The target is large ribosomal subunit protein eL18 from an unclassified Candidatus Bathyarchaeota.

Target sequence: MSPRRIRSTNPELVRLIRLLKKKARENSAAIWRDLAERLSKPKRRRIAVNLSRLNRYTKGDDTVVVPGKVLGAGSIDHPVKVAAFAFSEQARLKIIKAKGKCITIPELIEMNPKGTNVKIIG

Starting nanobody, numbered sequentially rather than by an antibody scheme: EVQLVESGGGVVQPGGSLRLSCAASGFTIRPYFMYWYRQAAGIERELIASIGILGTANYVDSVKGRFTISRDNSENTMYLQMNSLRAEDTGLYYCAAEKATRNSASVDDADYWGQGTLVTVSS

This is the structural model for those sequences.
Amino acid sequence: MSPRRIRSTNPELVRLIRLLKKKARENSAAIWRDLAERLSKPKRRRIAVNLSRLNRYTKGDDTVVVPGKVLGAGSIDHPVKVAAFAFSEQARLKIIKAKGKCITIPELIEMNPKGTNVKIIG
Amino acid sequence: EVQLVESGGGVVQPGGSLRLSCAASGFTIRPYFMYWYRQAAGIERELIASIGILGTANYVDSVKGRFTISRDNSENTMYLQMNSLRAEDTGLYYCAAEKATRNSASVDDADYWGQGTLVTVSS
Repeated sequence: MSPRRIRSTNPELVRLIRLLKKKARENSAAIWRDLAERLSKPKRRRIAVNLSRLNRYTKGDDTVVVPGKVLGAGSIDHPVKVAAFAFSEQARLKIIKAKGKCITIPELIEMNPKGTNVKIIG
Repeated sequence: EVQLVESGGGVVQPGGSLRLSCAASGFTIRPYFMYWYRQAAGIERELIASIGILGTANYVDSVKGRFTISRDNSENTMYLQMNSLRAEDTGLYYCAAEKATRNSASVDDADYWGQGTLVTVSS
């Protein structure tokens, strides 16, 4: 176990990291372990991904996971199923307007336990 | 036979409330994303709210803060609580279901659709 506790006042992040480590082991799925490591990084190194970046690196019907927050800057012009730790309100609205889906990482794991064909962005 | 049946529509005054239900038969809603759509006369059906398999709700801006989507897997039913209704909320309200494991990102590509329930907001 890392000697440094996560100093965030966000117990949801701690719970998510623990869930990812558990599901990586249970499903023999390295992607969930990779996400847990990325989310365990200090806050200053955590990922924020805007919609322009999502739009550039995805195509229609892609499923992606962001180990961090999705920001509403830019635009997205095709449907993408996006899982993330958090979404800004503007990001949610724009993804929905493009006919995509915003889901939680626990929901992604439930629907795709092995993480097959899931892209990590960020 | 697979069906989604909406109910709870009616006529209500501006500022009023209605609670819509979407009851499923012939399948269980548990592994399905569930959606509410609204269609005003002469325009395309629009998504207004969605709820994921673990209860995560999303709303379009025009209903956020006024409408609450929920699901009860044990009753095989989804709900839409509509508060502070306005004239522009008038329309036919549809529910739809999409299997969560589908390999499609588009919300318009749902597996099952209801027939709709009419909501009329008039003074």

Every structure and outcome here comes from computational prediction, not measurement.

Problem: Is predicted binding weaker or stronger with G52A?

Solution: Much stronger, and G52A is carried forward. In the binder's CDR2 loop, Gly52 only grazes target Glu107, while alanine also brushes target Ile103. The backbones of binder Gly55 and Thr56 gain hydrogen bonds to Glu107 as that of Ile53 loses one, and contacts with target Thr104 and Lys101 also drop away. The added methyl group probably helps by settling the loop around the glutamate.

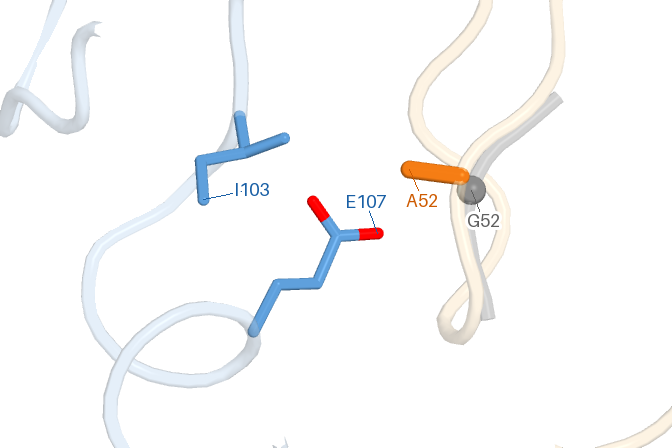
G52A beside target Ile103 and Glu107, with the old side chain in gray, the new one in orange and target residues in blue. Throughout, dashed lines are the polar contacts of just the one model drawn; the discussion ignores those that don't recur across predictions.

Problem: Does F33Y/T56W/A105F/S106L undermine what the best design so far does well?

Solution: Yes, predicted binding falls sharply. Binder Phe33 had rested against target Lys101 and Ile103, Thr56 had hydrogen-bonded to target Glu107, and Ala105 and Ser106 had sat by target Asp61. The variant cannot be placed reliably. All four side chains grow, so crowding is plausible, but no single substitution can be blamed.

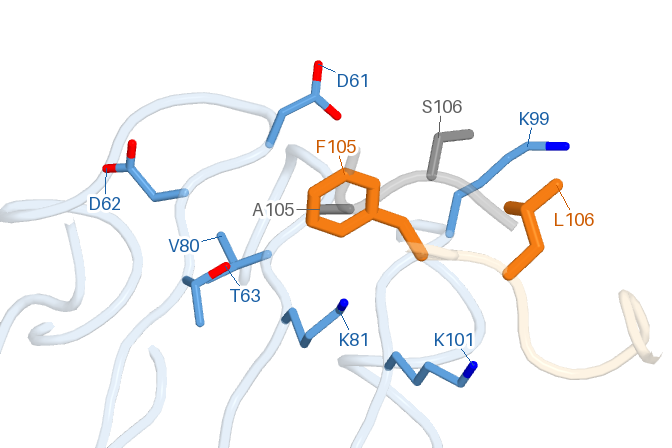
A105F and S106L, with target residues including Asp61, Val80, Lys81 and Lys101.

Problem: Is Y35F/D108L expected to compromise binding?

Solution: Yes, modelled binding is compromised. In CDR1, Phe35 packs against target Lys101, which the tyrosine only skimmed. In CDR3, however, Asp108 had a salt bridge to target Lys99, and leucine finds no lasting partner. Leaving that lysine, along with lost contacts from binder Ile53 and Ser104, may outweigh the new packing.

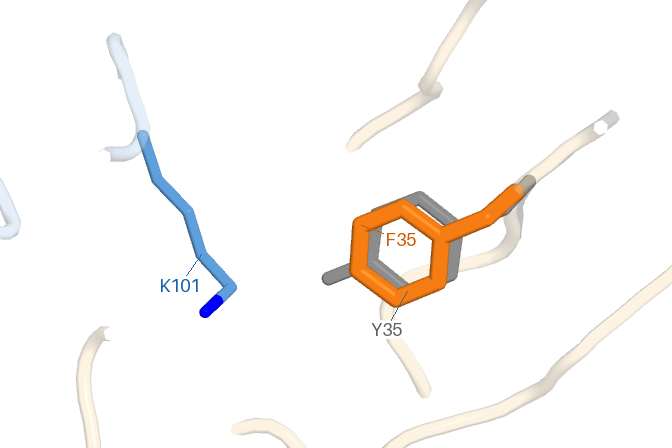
Y35F beside target Lys101.

Problem: Weaker or stronger: the binder with A52S/V107T?

Solution: Far weaker, by prediction. Binder Thr107 makes a backbone hydrogen bond with target Lys99, which valine barely reached, and leans on target Lys101. Binder Ser52 hydrogen-bonds to target Glu107, but Gly55 and Thr56 lose their backbone bonds to it and Ile53 its packing. The serine hydroxyl may be disrupting a better arrangement around that glutamate.

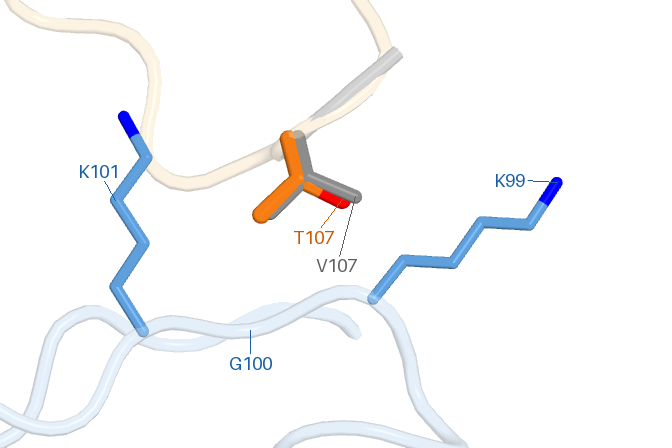
V107T with target Lys99, Gly100 and Lys101.

Problem: Does A52I undercut the best design so far?

Solution: Yes, the predicted loss is large. Binder Ala52 lightly touches target Ile103 and Glu107, whereas the isoleucine variant has no dependable binding position. A light contact need not mean spare room, and a branched side chain is probably too bulky here.

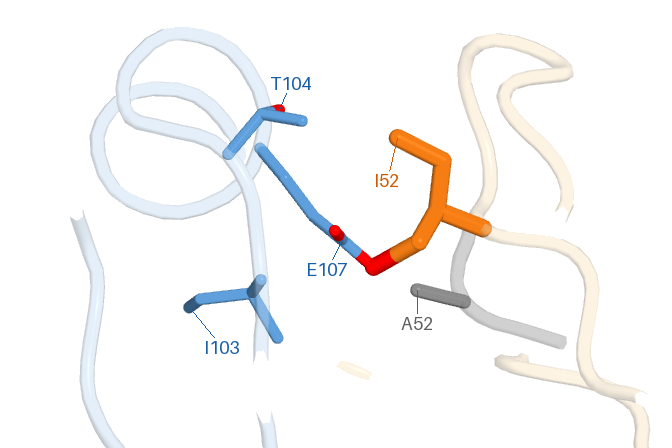
A52I with target Ile103, Thr104 and Glu107.

Problem: Does N58M/E98Y/A100L/S106V compromise predicted binding?

Solution: Yes, severely, and no trustworthy complex emerges. Binder Asn58 had hydrogen-bonded to target Arg92 and the Cys102 backbone, and binder Glu98 had paired with target Lys101. Methionine and tyrosine cannot reproduce that chemistry. Binder Ala100, against target Met111, and Ser106, near target Asp61, also gain bulk, so the cause remains unresolved.

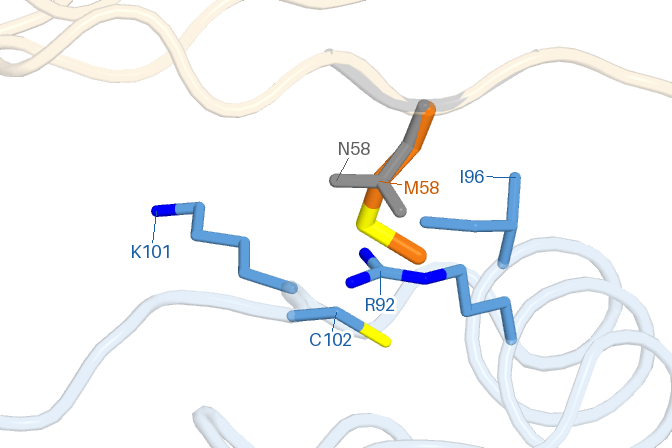
N58M overlaid on the earlier design's pose, with target Arg92, Ile96, Lys101 and Cys102.

Problem: Does A105Q make for a weaker or a stronger binder?

Solution: Weaker, in the prediction. Ala105 in CDR3 nestles against target Asp61 and Pro79 and makes a backbone hydrogen bond to that aspartate. Glutamine trades these for a backbone bond to target Lys101, and binder Ile53 slips off target Glu107. This spot seems to suit a small side chain that lets the backbone come close.

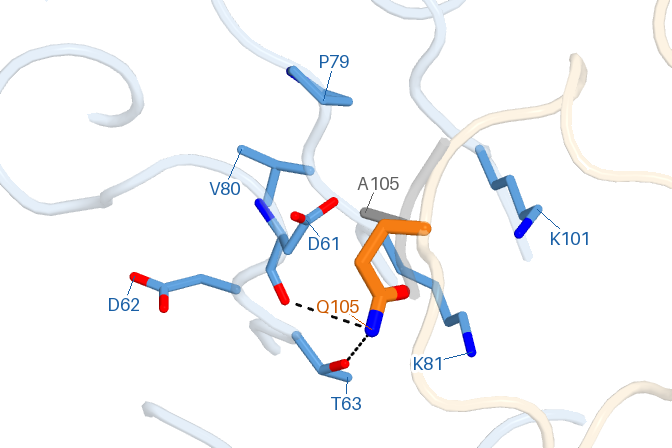
A105Q, with target residues including Asp61, Pro79 and Lys101.

Problem: Does I53N/G55R/T56N/A100W undermine the existing interface?

Solution: Yes, it is predicted to bind far less well. Binder Ile53 had packed against target Glu107 and Glu110, Gly55 and Thr56 had hydrogen-bonded to Glu107, and Ala100 had met target Met111. With no reliable structure, the new contacts are unknown. Either the reworked CDR2 or the bulky tryptophan could be responsible.

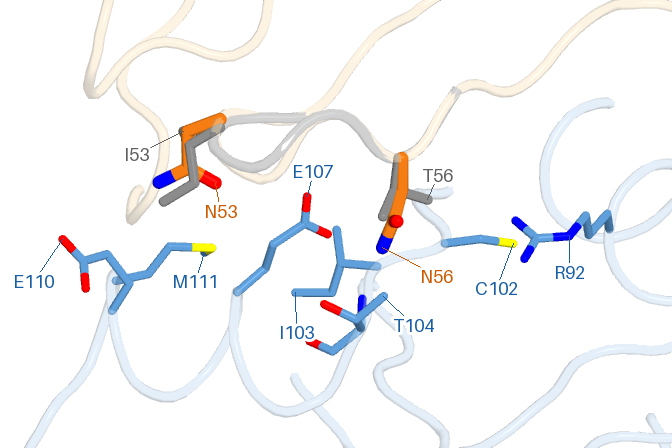
T56N and I53N overlaid on the earlier design's pose, with target residues including Glu107, Glu110 and Met111.

Problem: Would L54H compromise binding?

Solution: Yes, expected binding drops steeply. Binder Leu54 lies against target Pro106 and Glu107, with its backbone hydrogen-bonded to the glutamate. Histidine alone is enough to leave the nanobody's placement uncertain. Its polar ring is probably a poor substitute for leucine's hydrophobic fit against the proline.

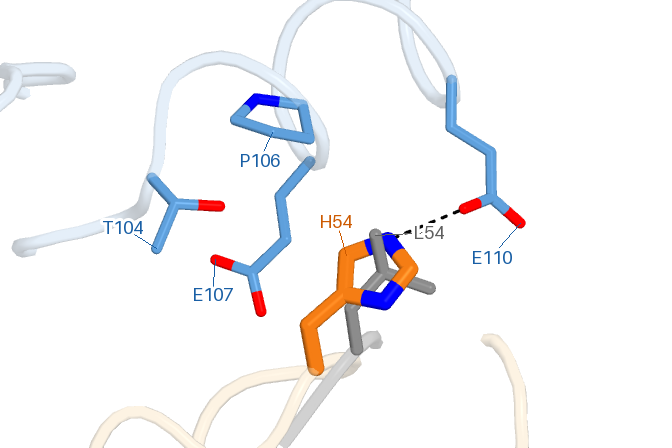
L54H with target Thr104, Pro106, Glu107 and Glu110.

Problem: Is the binder weaker or stronger with S106N/V107T?

Solution: Stronger, as modelled, and both substitutions join G52A in the best design so far. Binder Ser106 and Val107 had only grazed target Asp61 and Lys99. Now Asn106 rests on target Pro79, while Thr107 bonds backbone to backbone with target Lys99 and packs against Lys101. Binder Ser104 and Ala105 gain hydrogen bonds too, suggesting a better-seated CDR3. Thr107 made the same contacts in the A52S/V107T trial, which points to serine as the likely liability there.

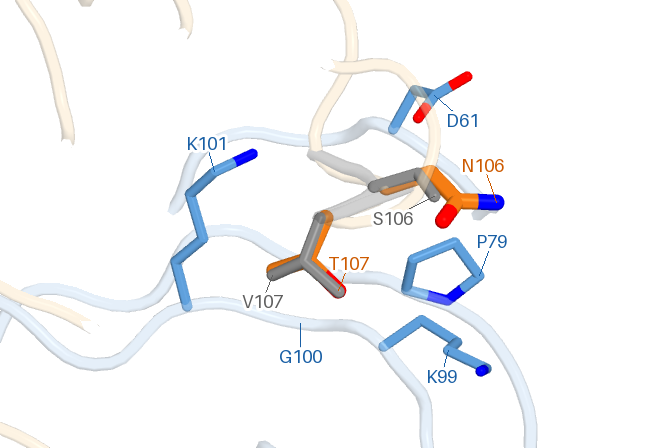
V107T and S106N with target Asp61, Pro79, Lys99, Gly100 and Lys101.

Problem: Does F33Y/Y35D/L54F/N58S undermine what this design does well?

Solution: Yes, the prediction is far worse and gives no convincing docked position. The substitutions alter binder Phe33 on target Lys101, Ile103 and Met111, binder Tyr35 near that lysine, binder Leu54 on target Pro106, and binder Asn58 at target Arg92. Hydrophobic fit and hydrogen bonding may both suffer, but their effects cannot be separated.

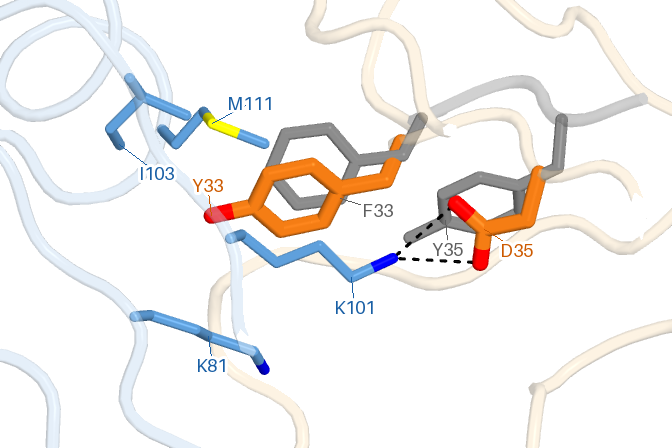
F33Y and Y35D with target Lys81, Lys101, Ile103 and Met111.

Problem: Does T101S/R102K/D108Q/A110V compromise binding?

Solution: No, it strengthens predicted binding, and all four CDR3 substitutions are kept. Their own contacts do not explain why. Ser101 loses a glancing contact with target Met111, Lys102 loses a backbone bond to target Lys81, and Val110, like the alanine, has no steady partner. Gln108 still packs against target Lys99 but lacks the salt bridge.

The benefit may be indirect. Although binder Ala105 gives up some contacts, binder Asn103 gains a hydrogen bond to target Lys81, and binder Thr107 gains one to the backbone of target Lys99.

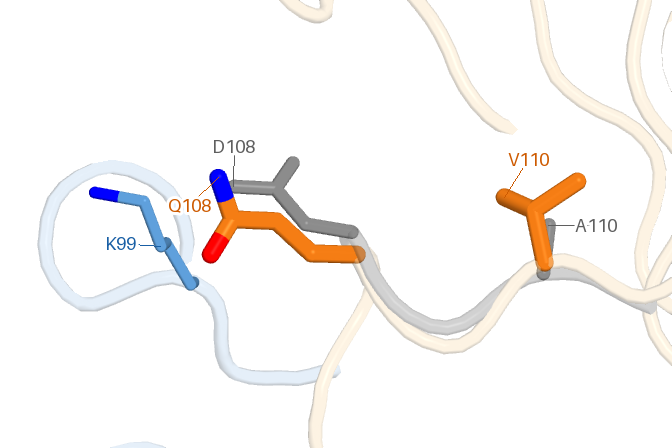
D108Q and A110V with target Lys99.

Problem: Weaker or stronger: the design with N58D/N103D?

Solution: Weaker, by prediction. Binder Asp58 forms a salt bridge with target Arg92 and stays against Ile96, but loses asparagine's bond to the target Cys102 backbone, presumably because a carboxylate has no hydrogen to donate. Binder Asp103 loses the bond to target Lys81 and only brushes target Asp61 and Asn117. The new salt bridge apparently does not cover these losses.

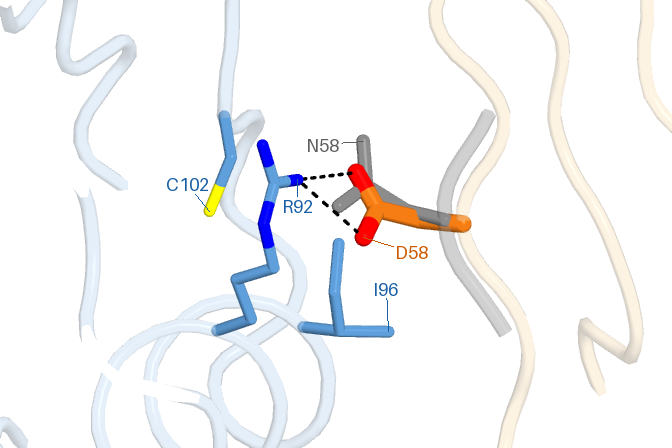
N58D with target Arg92, Ile96 and Cys102.

Problem: Does L54G/A100L undermine the best design so far?

Solution: Yes, computed binding is much poorer, and the complex is no longer well defined. Glycine removes the binder side chain that covered target Pro106 and Glu107, while leucine adds bulk where binder Ala100 met target Met111. A gap at one site, crowding at the other, or both could explain it.

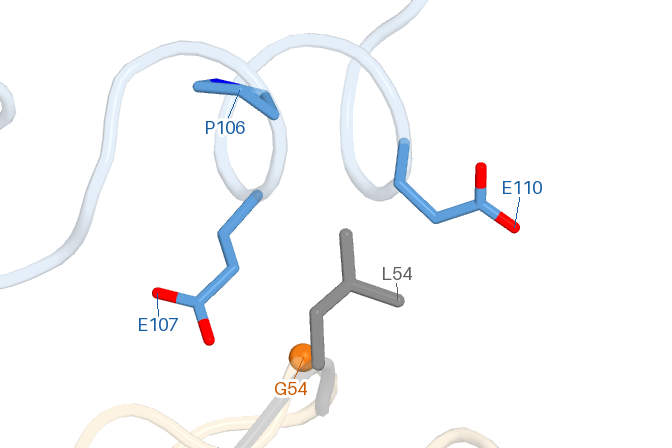
L54G overlaid on the earlier design's pose, with target Pro106, Glu107 and Glu110.

Problem: Is binding expected to suffer with L54Y/G55P?

Solution: Yes, the predicted loss is large. Binder Tyr54 keeps leucine's contacts and adds packing and a hydrogen bond with target Glu110. But proline has no backbone NH, and Gly55's bond to target Glu107 disappears, as do those from binder Thr56. Binder Ile53 picks up contacts with Glu107 instead. The disrupted network is the likelier cause, though this trial does not isolate the proline.

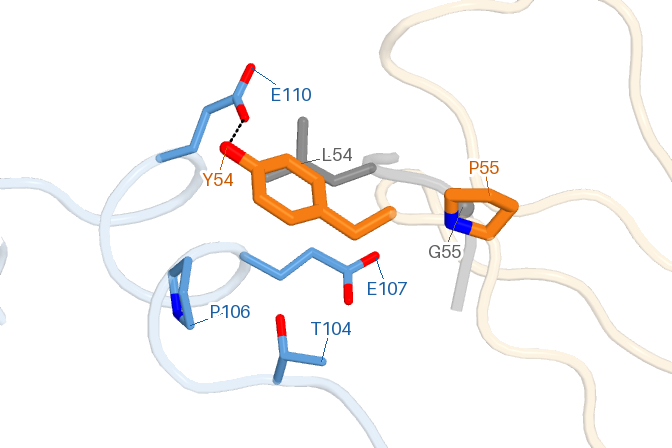
L54Y and G55P with target Thr104, Pro106, Glu107 and Glu110.

Problem: Does A52R/L54K/A105G/T107Y leave the binder weaker or stronger?

Solution: Far weaker in the prediction, with no credible placement. Long, charged side chains replace binder Ala52 and Leu54 beside target Glu107. Binder Ala105 loses the methyl group that met target Asp61, Val80 and Lys81, and a large ring replaces binder Thr107 at target Lys99 and Lys101. Positive charge near a glutamate seems unable to make up for so much change in shape.

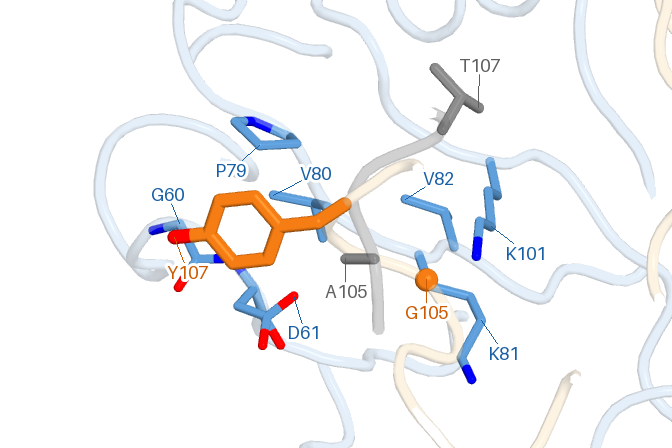
A105G and T107Y overlaid on the earlier design's pose, with target residues including Asp61, Val80, Lys81 and Lys101.

Problem: Does A52S/N103P undermine what already works in the model?

Solution: Yes, predicted binding is far poorer. Binder Pro103 cannot make asparagine's hydrogen bond to target Lys81 and only skims the surface. Binder Ser52 again bonds to target Glu107, and again the Gly55 and Thr56 backbones let go of it. The repetition suggests that this hydroxyl costs more than it provides.

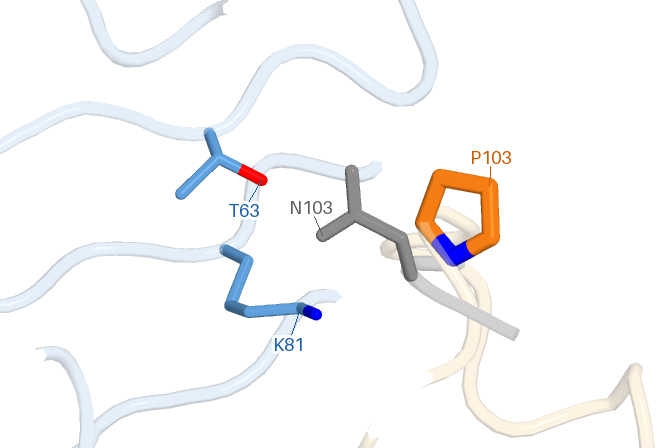
N103P with target Thr63 and Lys81.

Problem: Does N103D on its own compromise binding?

Solution: Yes, modelled binding falls a long way. Binder Asn103's bond to target Lys81 gives way to a faint contact with target Asp61. Binder Ala105 also loses its backbone bond to that aspartate, and binder Thr107 its side-chain bond to target Lys99. Repulsion between the aspartates may unsettle the loop. Since N58D/N103D fared less badly, N103D could account for that earlier loss as well.

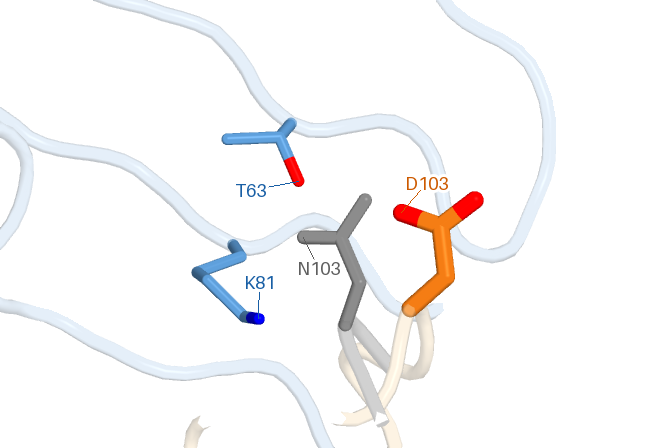
N103D with target Thr63 and Lys81.

The best design overall carries G52A/T101S/R102K/S106N/V107T/D108Q/A110V and is predicted to bind far better than the starting nanobody, with a confidently modelled interface.

Final sequence: EVQLVESGGGVVQPGGSLRLSCAASGFTIRPYFMYWYRQAAGIERELIASIAILGTANYVDSVKGRFTISRDNSENTMYLQMNSLRAEDTGLYYCAAEKASKNSANTQDVDYWGQGTLVTVSS

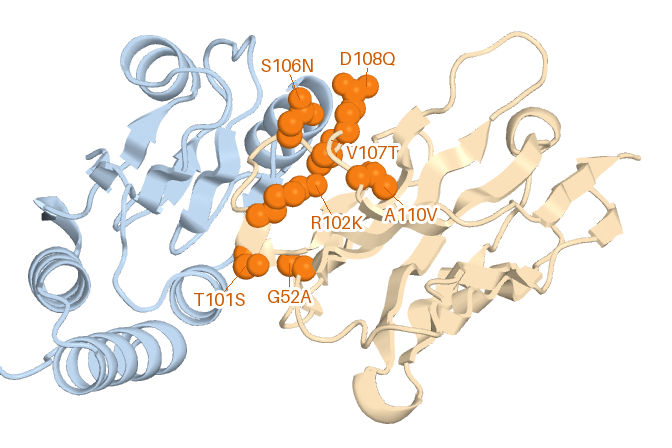
The final complex, with the target in pale blue, the binder in pale orange and side chains that differ from the start as orange spheres.

The predictions favor a CDR2 that wraps target Glu107 in hydrogen bonds, from the backbones of Leu54, Gly55 and Thr56 and from the threonine hydroxyl. Alanine is the best residue tried at binder position 52, and leucine at 54 supplies hydrophobic contact with target Pro106. Binder Phe33 packs on target Lys101, Ile103 and Met111, binder Asn58 links target Arg92 and Cys102, binder Glu98 pairs with target Lys101, and small binder Ala100 meets target Met111. These last four positions were only changed in combinations, so their individual needs are less certain.

Further along CDR3, the predictions favor small or neutral polar side chains: Asn103 for target Lys81, Ala105 for target Asp61, Asn106 for target Pro79, and Thr107 and Gln108 for target Lys99. They argue against a hydroxyl or extra bulk at binder position 52, histidine at 54, a negative charge at 103, a long side chain at 105 and probably proline at 55. Above all, they disfavor new side-chain contacts that come at the expense of the backbone hydrogen bonds around target Glu107.